Side-chain substitutions in a minibinder designed against EsiB

The starting design is an 87-residue helical minibinder directed at EsiB, a bacterial protein that binds secretory immunoglobulin A. All structures and binding effects described here are computed, not measured.

Target sequence: MQMPSDDSLARRIESLRFAAEDGHVESMFLLGTAYAQGKGVPRDDALAARWFHQAARKGHARARTSLAYLYSVGRGVRRDPVLAYVLLSQAVAEGDPLARDLIVRLRRCLTPQQLKEAEKRVAKQLAGTR

Starting binder sequence: MSSSSDSSDDELAELLARRFGIRSAEALRVALRFARRYRARGRRDGDDDAELVRAYLRGLIEQLFYFQPEEPSSQAIEDVIDRALAA

The binder lays its second and third helices across a helical face of the target. Its third helix runs from the target's Leu9, Arg12 and Lys39, past Phe29 and Gln37, to Tyr69 and Leu98, and the following loop reaches the target's Arg105, Leu106 and Cys109. Each variant is compared with its parent, the best design up to that point. Substituted residues always belong to the binder.

The first variant changes Glu51 to Leu. In the third helix, Glu51 rests against the target's Leu9 and forms a salt bridge with its Lys39. The predicted complex is much less stable, and the parent is kept. No reliable binding geometry emerges. Leucine could plausibly suit the neighbouring leucine but cannot pair with lysine, suggesting that the charge matters here.

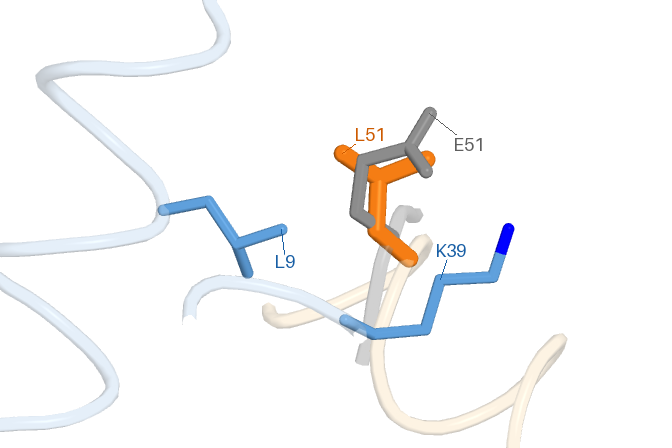
Glu51 to Leu beside the target's Leu9 and Lys39, with the old side chain gray, the new one orange and target residues blue. Only one of the repeated predictions is pictured each time, with dashes for its possible hydrogen bonds; some don't hold up in repeat predictions, and the text doesn't count them.

The next substitution is Phe67 to Asn, in the loop after the third helix, where the ring lies against the target's Arg105, Leu106 and Cys109. This design is predicted to bind far more weakly than the parent and is dropped. Its placement is uncertain, but a small polar amide is probably a poor cover for this largely nonpolar patch.

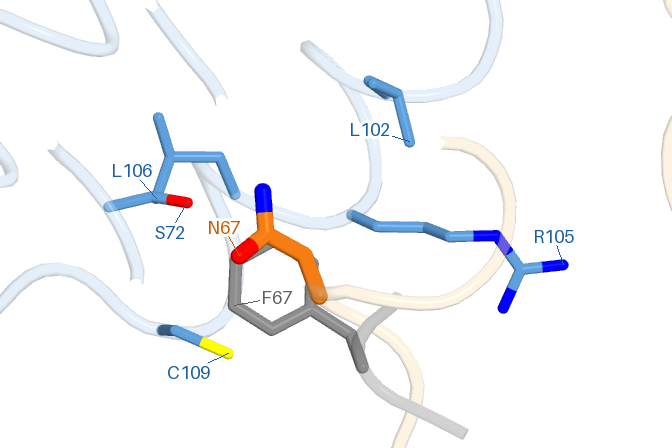
Phe67 to Asn, overlaid on the parent's pose, with the target's Arg105, Leu106 and Cys109.

Ala55 to Val alters a third-helix residue that sits against the target's Gln37 and Lys39. Predicted affinity falls below the parent's, so alanine stays. The variant has no dependable pose; branched valine may crowd this spot, and it also favors a helix less than alanine does.

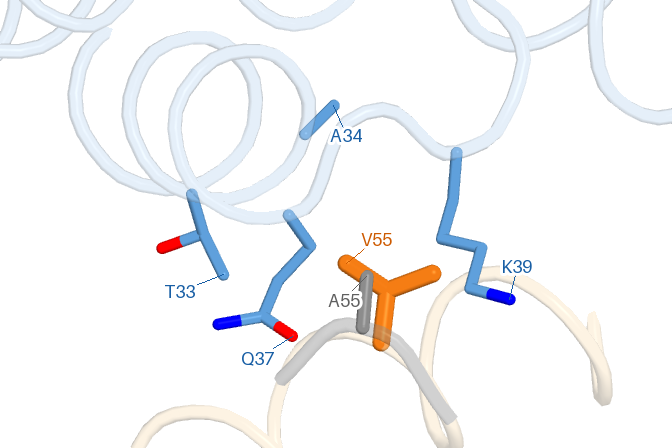
Ala55 to Val near the target's Thr33, Ala34, Gln37 and Lys39.

Another variant combines Glu26 to His, Glu62 to Gly and Gln68 to His. The binder's Glu26, in the second helix, touches the target's Pro97; Glu62 hydrogen-bonds to the target's Gln37, and Gln68 grazes its Arg105. The modelled complex is much less stable and is set aside. The binder cannot be placed with confidence. Glycine removes a hydrogen-bonding group and may loosen the third helix, although its share of the loss is unknown.

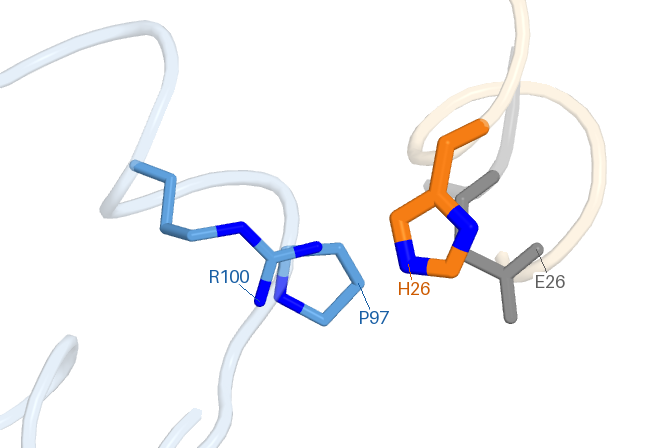
Glu26 to His, overlaid on the parent's pose, near the target's Pro97 and Arg100.

Glu26 to Leu is then tested with Asp49 to Met and Gln68 to Asn. Besides the Pro97 and Arg105 contacts just described, this involves a salt bridge from Asp49, in the loop before the third helix, to the target's Arg12. The design is expected to be a far weaker binder, and the parent stands. No clear pose results. Losing the charge pair is one possible cause among the changes.

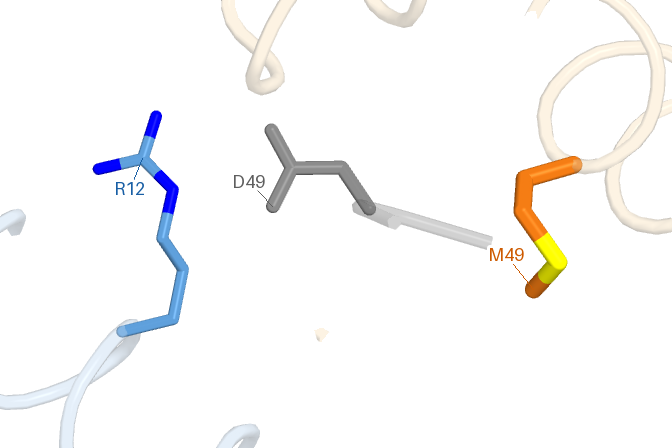
Asp49 to Met, overlaid on the parent's pose, beside the target's Arg12.

Asp49 to Gln changes that partner of the target's Arg12 on its own. Computed affinity sinks far below the parent's, and aspartate is retained. The binding mode is again unresolved. Glutamine is polar but longer and neutral, so the result suggests a need for a short acidic side chain, consistent with the methionine variant.

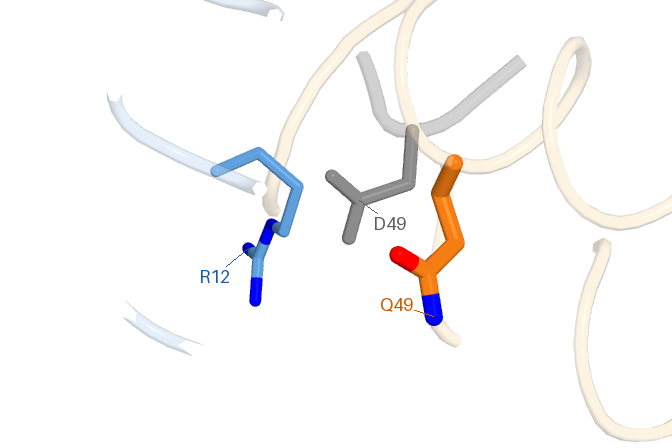
Asp49 to Gln beside the target's Arg12.

The next variant carries Asp49 to His, Arg58 to Leu, Leu64 to Ile and Phe67 to Tyr. The original residues meet, respectively, the target's Arg12, Gln37, Leu98 and the patch around Leu106. The complex is predicted to be much less stable, and the set is discarded. With no trustworthy pose, little can be assigned. Removing the Asp49 charge could be enough, so tyrosine at 67 cannot be judged separately.

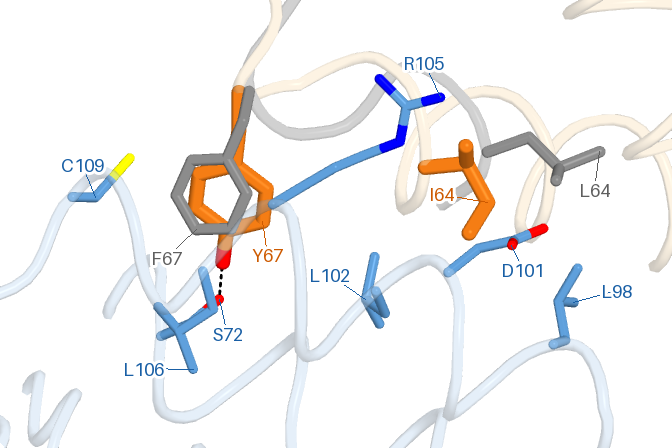
Phe67 to Tyr and Leu64 to Ile among the target's Leu98, Leu102, Arg105, Leu106 and Cys109.

Tyr38 to Trp enlarges a second-helix ring that hydrogen-bonds to the target's Arg12 and leans on its Leu30. The design is predicted to bind about as well as the parent, which remains in place. Tryptophan keeps the Leu30 contact without the hydrogen bond. Elsewhere, the binder's Leu52 leaves the target's Leu16, and its Arg23 nears the like-charged target Arg108. The tyrosine's hydrogen bond appears dispensable.

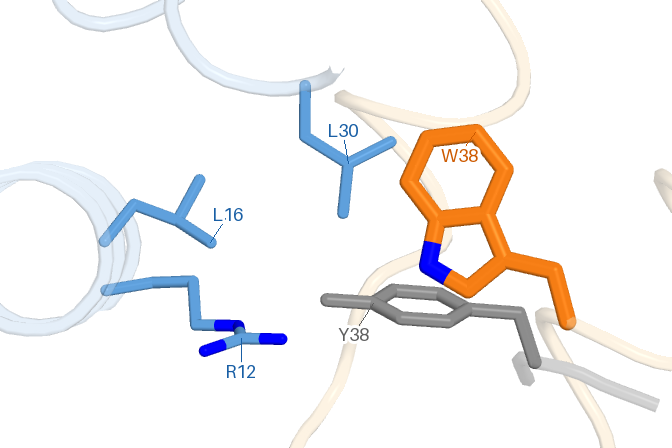
Tyr38 to Trp with the target's Arg12, Leu16 and Leu30.

Leu60 to Asp changes a third-helix residue that only brushes the target's Arg62 and Leu98. Predicted affinity drops far below the parent's, and leucine is kept. No reliable pose is available, and such light contacts do not explain the loss. A short carboxylate may be costly to bury beside Leu98, or may be repelled by the target's Asp96.

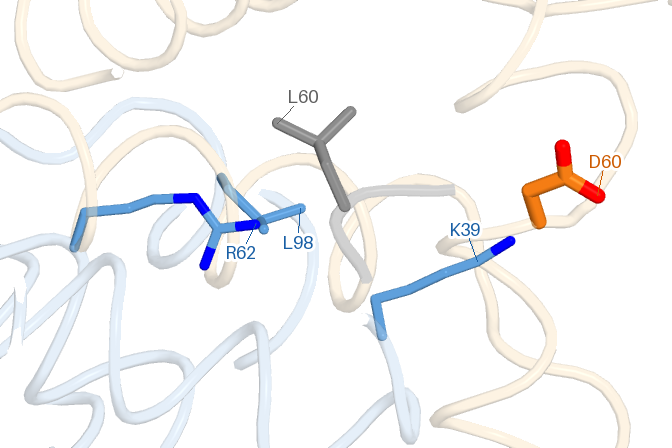
Leu60 to Asp, overlaid on the parent's pose, with the target's Arg62 and Leu98.

Tyr56 to Ile, Leu60 to Gln, Glu62 to Asn and Gln63 to Arg together remodel the third helix. Tyr56 covers the target's Phe29 and Leu30, Leu60 skims its Arg62 and Leu98, and Glu62 hydrogen-bonds to its Gln37. Gln63 hydrogen-bonds to the target's Ser66 between Tyr69 and Leu98. The computed complex is much less stable, so the parent continues. The pose is uncertain, and disruption of ring packing or of either hydrogen bond could contribute.

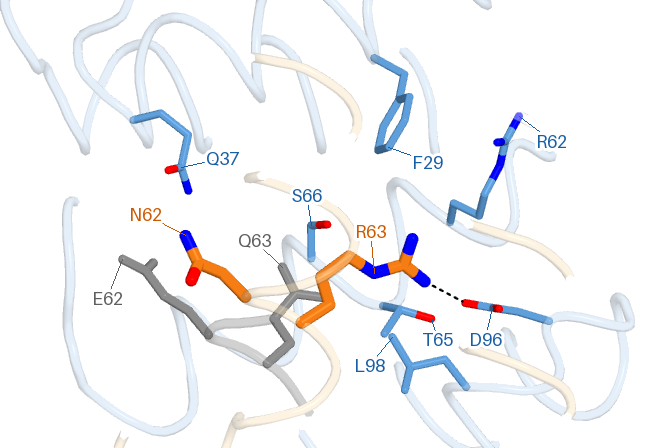
Gln63 to Arg and Glu62 to Asn near the target's Gln37, Arg62, Ser66 and Leu98.

A further variant joins Gly21 to Asn, Ile22 to Val, Tyr38 to Ala and Arg58 to Ser. The loop residues Gly21 and Ile22 lightly touch the target's Arg105 and Asp101, respectively; Tyr38 meets its Arg12 and Leu30, and Arg58 its Gln37. The design is expected to bind far more weakly and is not kept. It finds no convincing placement. Unlike tryptophan, alanine at 38 offers little surface to Leu30, though the other changes may matter as much.

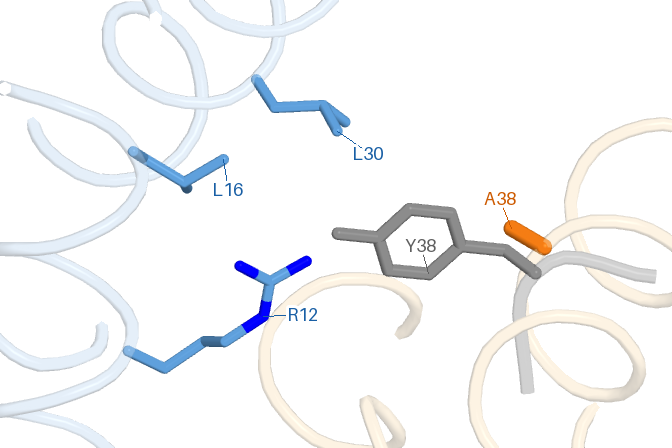
Tyr38 to Ala with the target's Arg12, Leu16 and Leu30.

Gly59 to Ser, Tyr66 to Phe and Gln68 to Glu are tested next. Gly59 and Gln68 make glancing contact with the target's Gln37 and Arg105, while the loop residue Tyr66 lies on its Tyr69 and Val73. Modelled affinity falls below the parent's, and the set is dropped. Ser59 settles against Gln37, Phe66 keeps the ring contacts, and Glu68 forms a salt bridge with Arg105. However, the binder's Glu26 and Ala27 leave the target's Pro97, and Ala27 also leaves Leu98, which may outweigh the local gains.

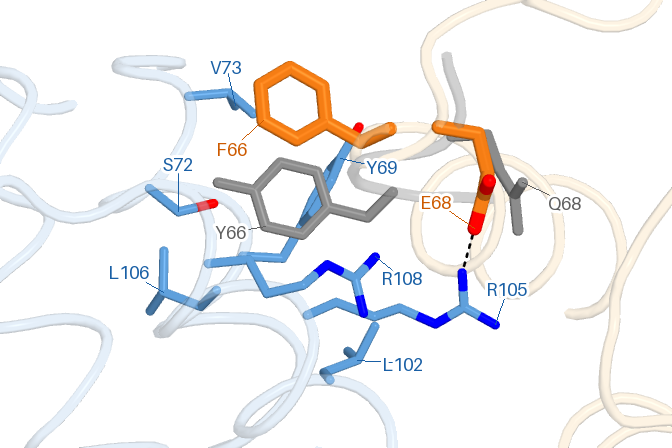
Tyr66 to Phe and Gln68 to Glu near the target's Tyr69, Val73 and Arg105.

Val30 to Ser alters a second-helix position with no consistent target contact. The predicted complex is more stable, and this variant becomes the parent. Ser30 just reaches the target's Arg62 and Pro97, too lightly to explain the gain. A smaller, polar side chain may let the neighbouring helices seat better.

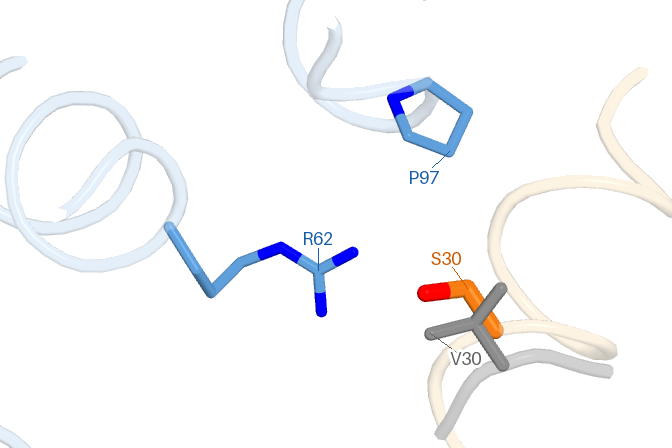
Val30 to Ser near the target's Arg62 and Pro97.

The following variant makes Tyr56 to Leu, Gln63 to Met and Leu64 to Met. In the new parent, Tyr56 touches the target's Phe29 and hydrogen-bonds to its Arg62. Gln63 still bonds to the target's Ser66, and Leu64 touches its Leu98 and makes a backbone hydrogen bond with Arg105. The design is predicted to be a weaker binder and is set aside. Leu56 keeps Phe29, Met64 keeps Leu98, and Met63 spreads over the target's Thr65, Tyr69, Leu98 and Leu102. The hydrogen bonds disappear, however, and the added nonpolar contact apparently does not compensate.

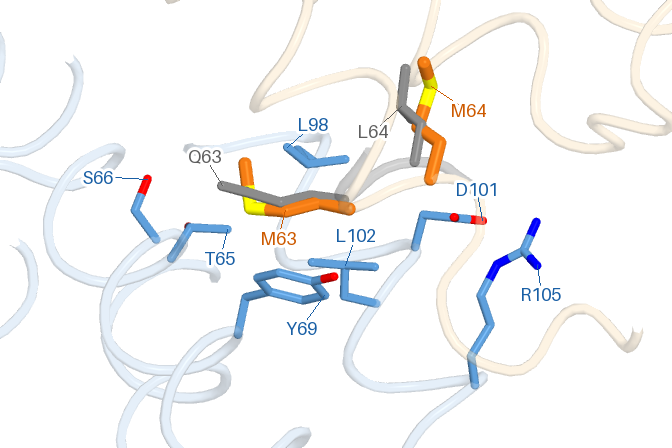
Gln63 to Met and Leu64 to Met among the target's Ser66, Tyr69, Leu98 and Arg105.

Gly59 to Ser returns with Leu60 to Arg, Phe65 to Leu and Tyr66 to Ala. Gly59 and Phe65 graze the target's Gln37 and Arg105, and Leu60 now rests on its Leu98. Tyr66 covers the target's Tyr69, Ser72 and Val73, hydrogen-bonding to the Ser72 backbone. Predicted affinity rises above the parent's, and the whole set is carried forward. Arg60 lies along the target's Arg62 and Leu98 and forms a salt bridge with Asp96. Ala66 keeps Tyr69 and gains a backbone hydrogen bond with Arg105, Ser59 meets Gln37, and Leu65 remains peripheral. Arginine's long stem and positive tip would suit a site where aspartate fared poorly, but no substitution can be credited alone.

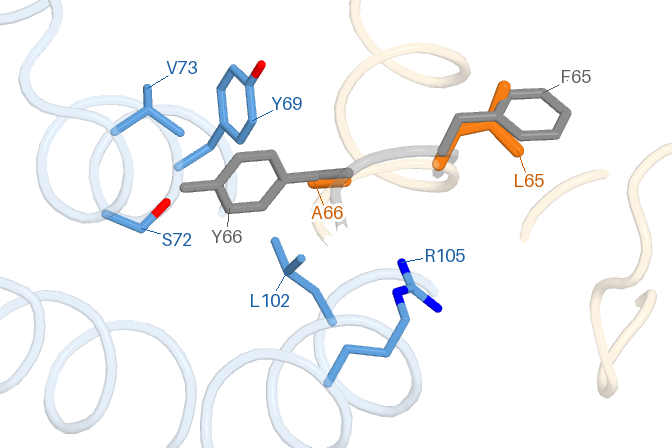
Tyr66 to Ala and Phe65 to Leu near the target's Tyr69, Ser72, Val73 and Arg105.

The next variant combines Leu16 to Ile, Gly42 to Ser and Leu52 to Ile. The first two, in the binder's first and second helices, have no regular target contact, while Leu52 in the third touches the target's Leu16. The modelled complex is more stable, and this design becomes the parent. Ile52 reaches the target's Leu16 and Leu30, and the binder's Asp47 now meets the target's Arg12 as Tyr38 loses its hydrogen bond there. Better nonpolar fit may help, as may effects on the binder's fold from Ile16 and Ser42, which stay off the interface.

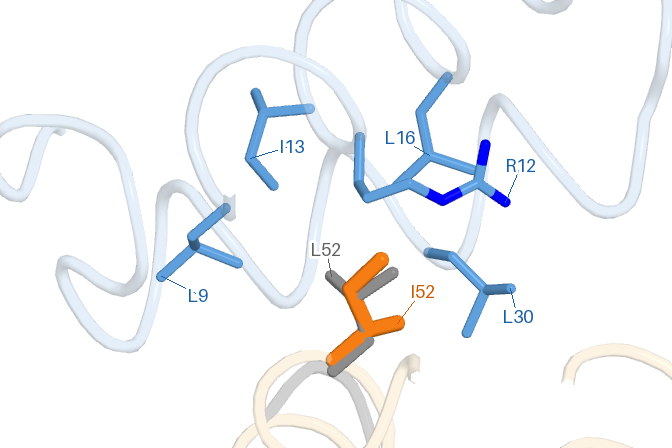
Leu52 to Ile among the target's Leu9, Arg12, Ile13, Leu16 and Leu30.

Arg23 to Ser, Ala27 to Glu, Glu62 to Lys and Gln63 to Leu come next. Arg23 skims the target's Asp101 and Val104, and Ala27 sits on its Pro97 and Leu98. Glu62 now pairs with the target's Arg75 as well as touching Gln37 and Tyr69, and Gln63 hydrogen-bonds to its Ser66. The design is expected to bind far more weakly, leaving the parent unchanged. Lys62 makes no lasting contact, Leu63 loses Ser66, Glu27 loses Pro97, and Ser23 only brushes Asp101. Reversing the charge opposite Arg75 is a plausible contributor.

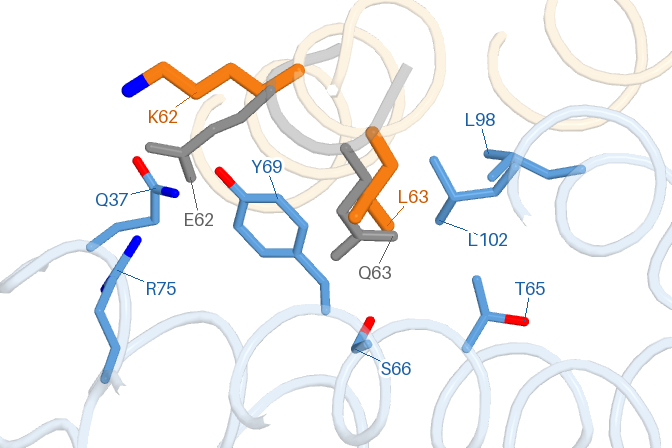
Gln63 to Leu and Glu62 to Lys near the target's Gln37, Ser66, Tyr69 and Arg75.

Another variant carries Glu62 to Asp, Leu65 to Gly and Phe67 to Trp. Glu62 spans the target's Gln37, Tyr69 and Arg75, and Leu65 grazes its Arg105. Phe67 nestles among the target's Ser72, Val73, Leu102, Arg105, Leu106 and Cys109. Computed affinity sinks far below the parent's, and the set is discarded. Asp62 keeps only the Gln37 hydrogen bond, apparently too short to reach Arg75, and Trp67 loses Val73. Gly65 may also loosen the helix end, where the binder's Gln63 loses a backbone hydrogen bond with Arg105.

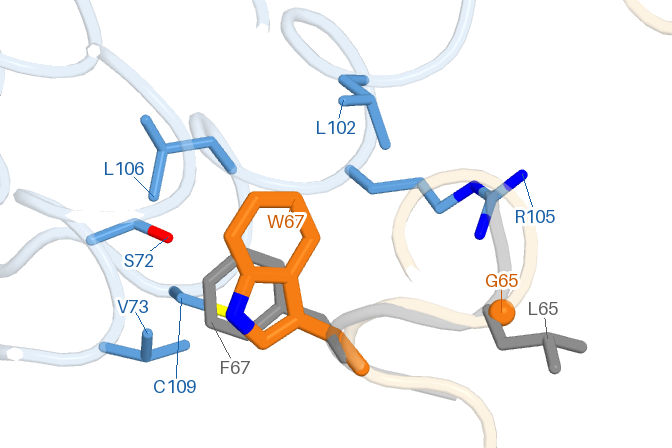
Phe67 to Trp and Leu65 to Gly with the target's Val73, Leu102, Arg105 and Leu106.

Tyr56 to Asp replaces the ring that covers the target's Phe29 and Leu30 and hydrogen-bonds to its Arg62. The predicted complex is much less stable, and tyrosine is kept. Asp56 scarcely reaches the target's Phe29 and Thr33, and the binder's Phe34 and Ile52 lose their contacts with the target's Leu30 and Leu16, respectively. Together with the isoleucine and leucine variants, this suggests that the ring supports a wider hydrophobic cluster.

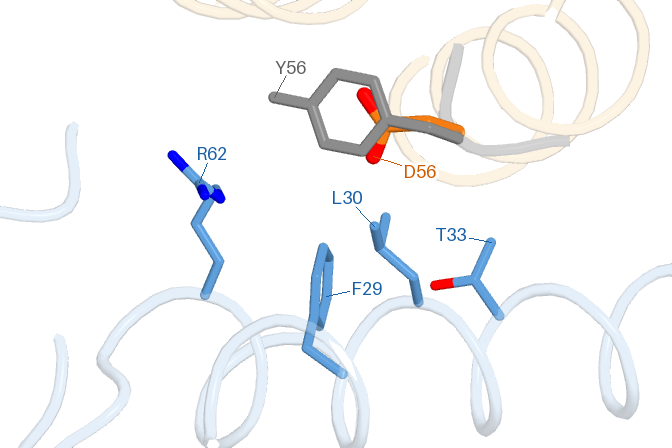
Tyr56 to Asp near the target's Phe29, Leu30, Thr33 and Arg62.

The best design overall carries Leu16 to Ile, Val30 to Ser, Gly42 to Ser, Leu52 to Ile, Gly59 to Ser, Leu60 to Arg, Phe65 to Leu and Tyr66 to Ala. It is predicted to bind far better than the starting design, with a confidently modelled interface.

Final binder sequence: MSSSSDSSDDELAELIARRFGIRSAEALRSALRFARRYRARSRRDGDDDAEIVRAYLRSRIEQLLAFQPEEPSSQAIEDVIDRALAA

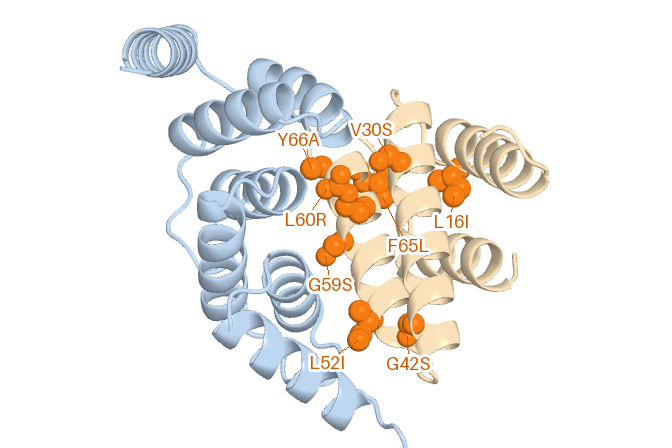
The whole final complex, with the target pale blue, the binder pale orange and side chains that differ from the start as orange spheres.

The predictions favor a binder that covers this target's nonpolar patches and complements the charges around them. Single substitutions support acidic residues at binder positions 49 and 51, facing the target's Arg12 and Lys39; tyrosine at 56, over its Phe29 and Leu30; and phenylalanine at 67, against its Leu106 and Cys109. They also favor small side chains, alanine at 55 and serine at 30, and allow either tyrosine or tryptophan at 38.

Combined substitutions give less certain support to Glu62, reaching the target's Gln37 and Arg75; Gln63, bonding to its Ser66; Arg60, pairing with its Asp96; and Ile52, between its Leu16 and Leu30. The predictions argue against neutralizing the acids at 49 and 51, replacing the rings at 56 and 67 with small polar groups, placing aspartate at 60, or trading the central hydrogen bonds for nonpolar contact alone.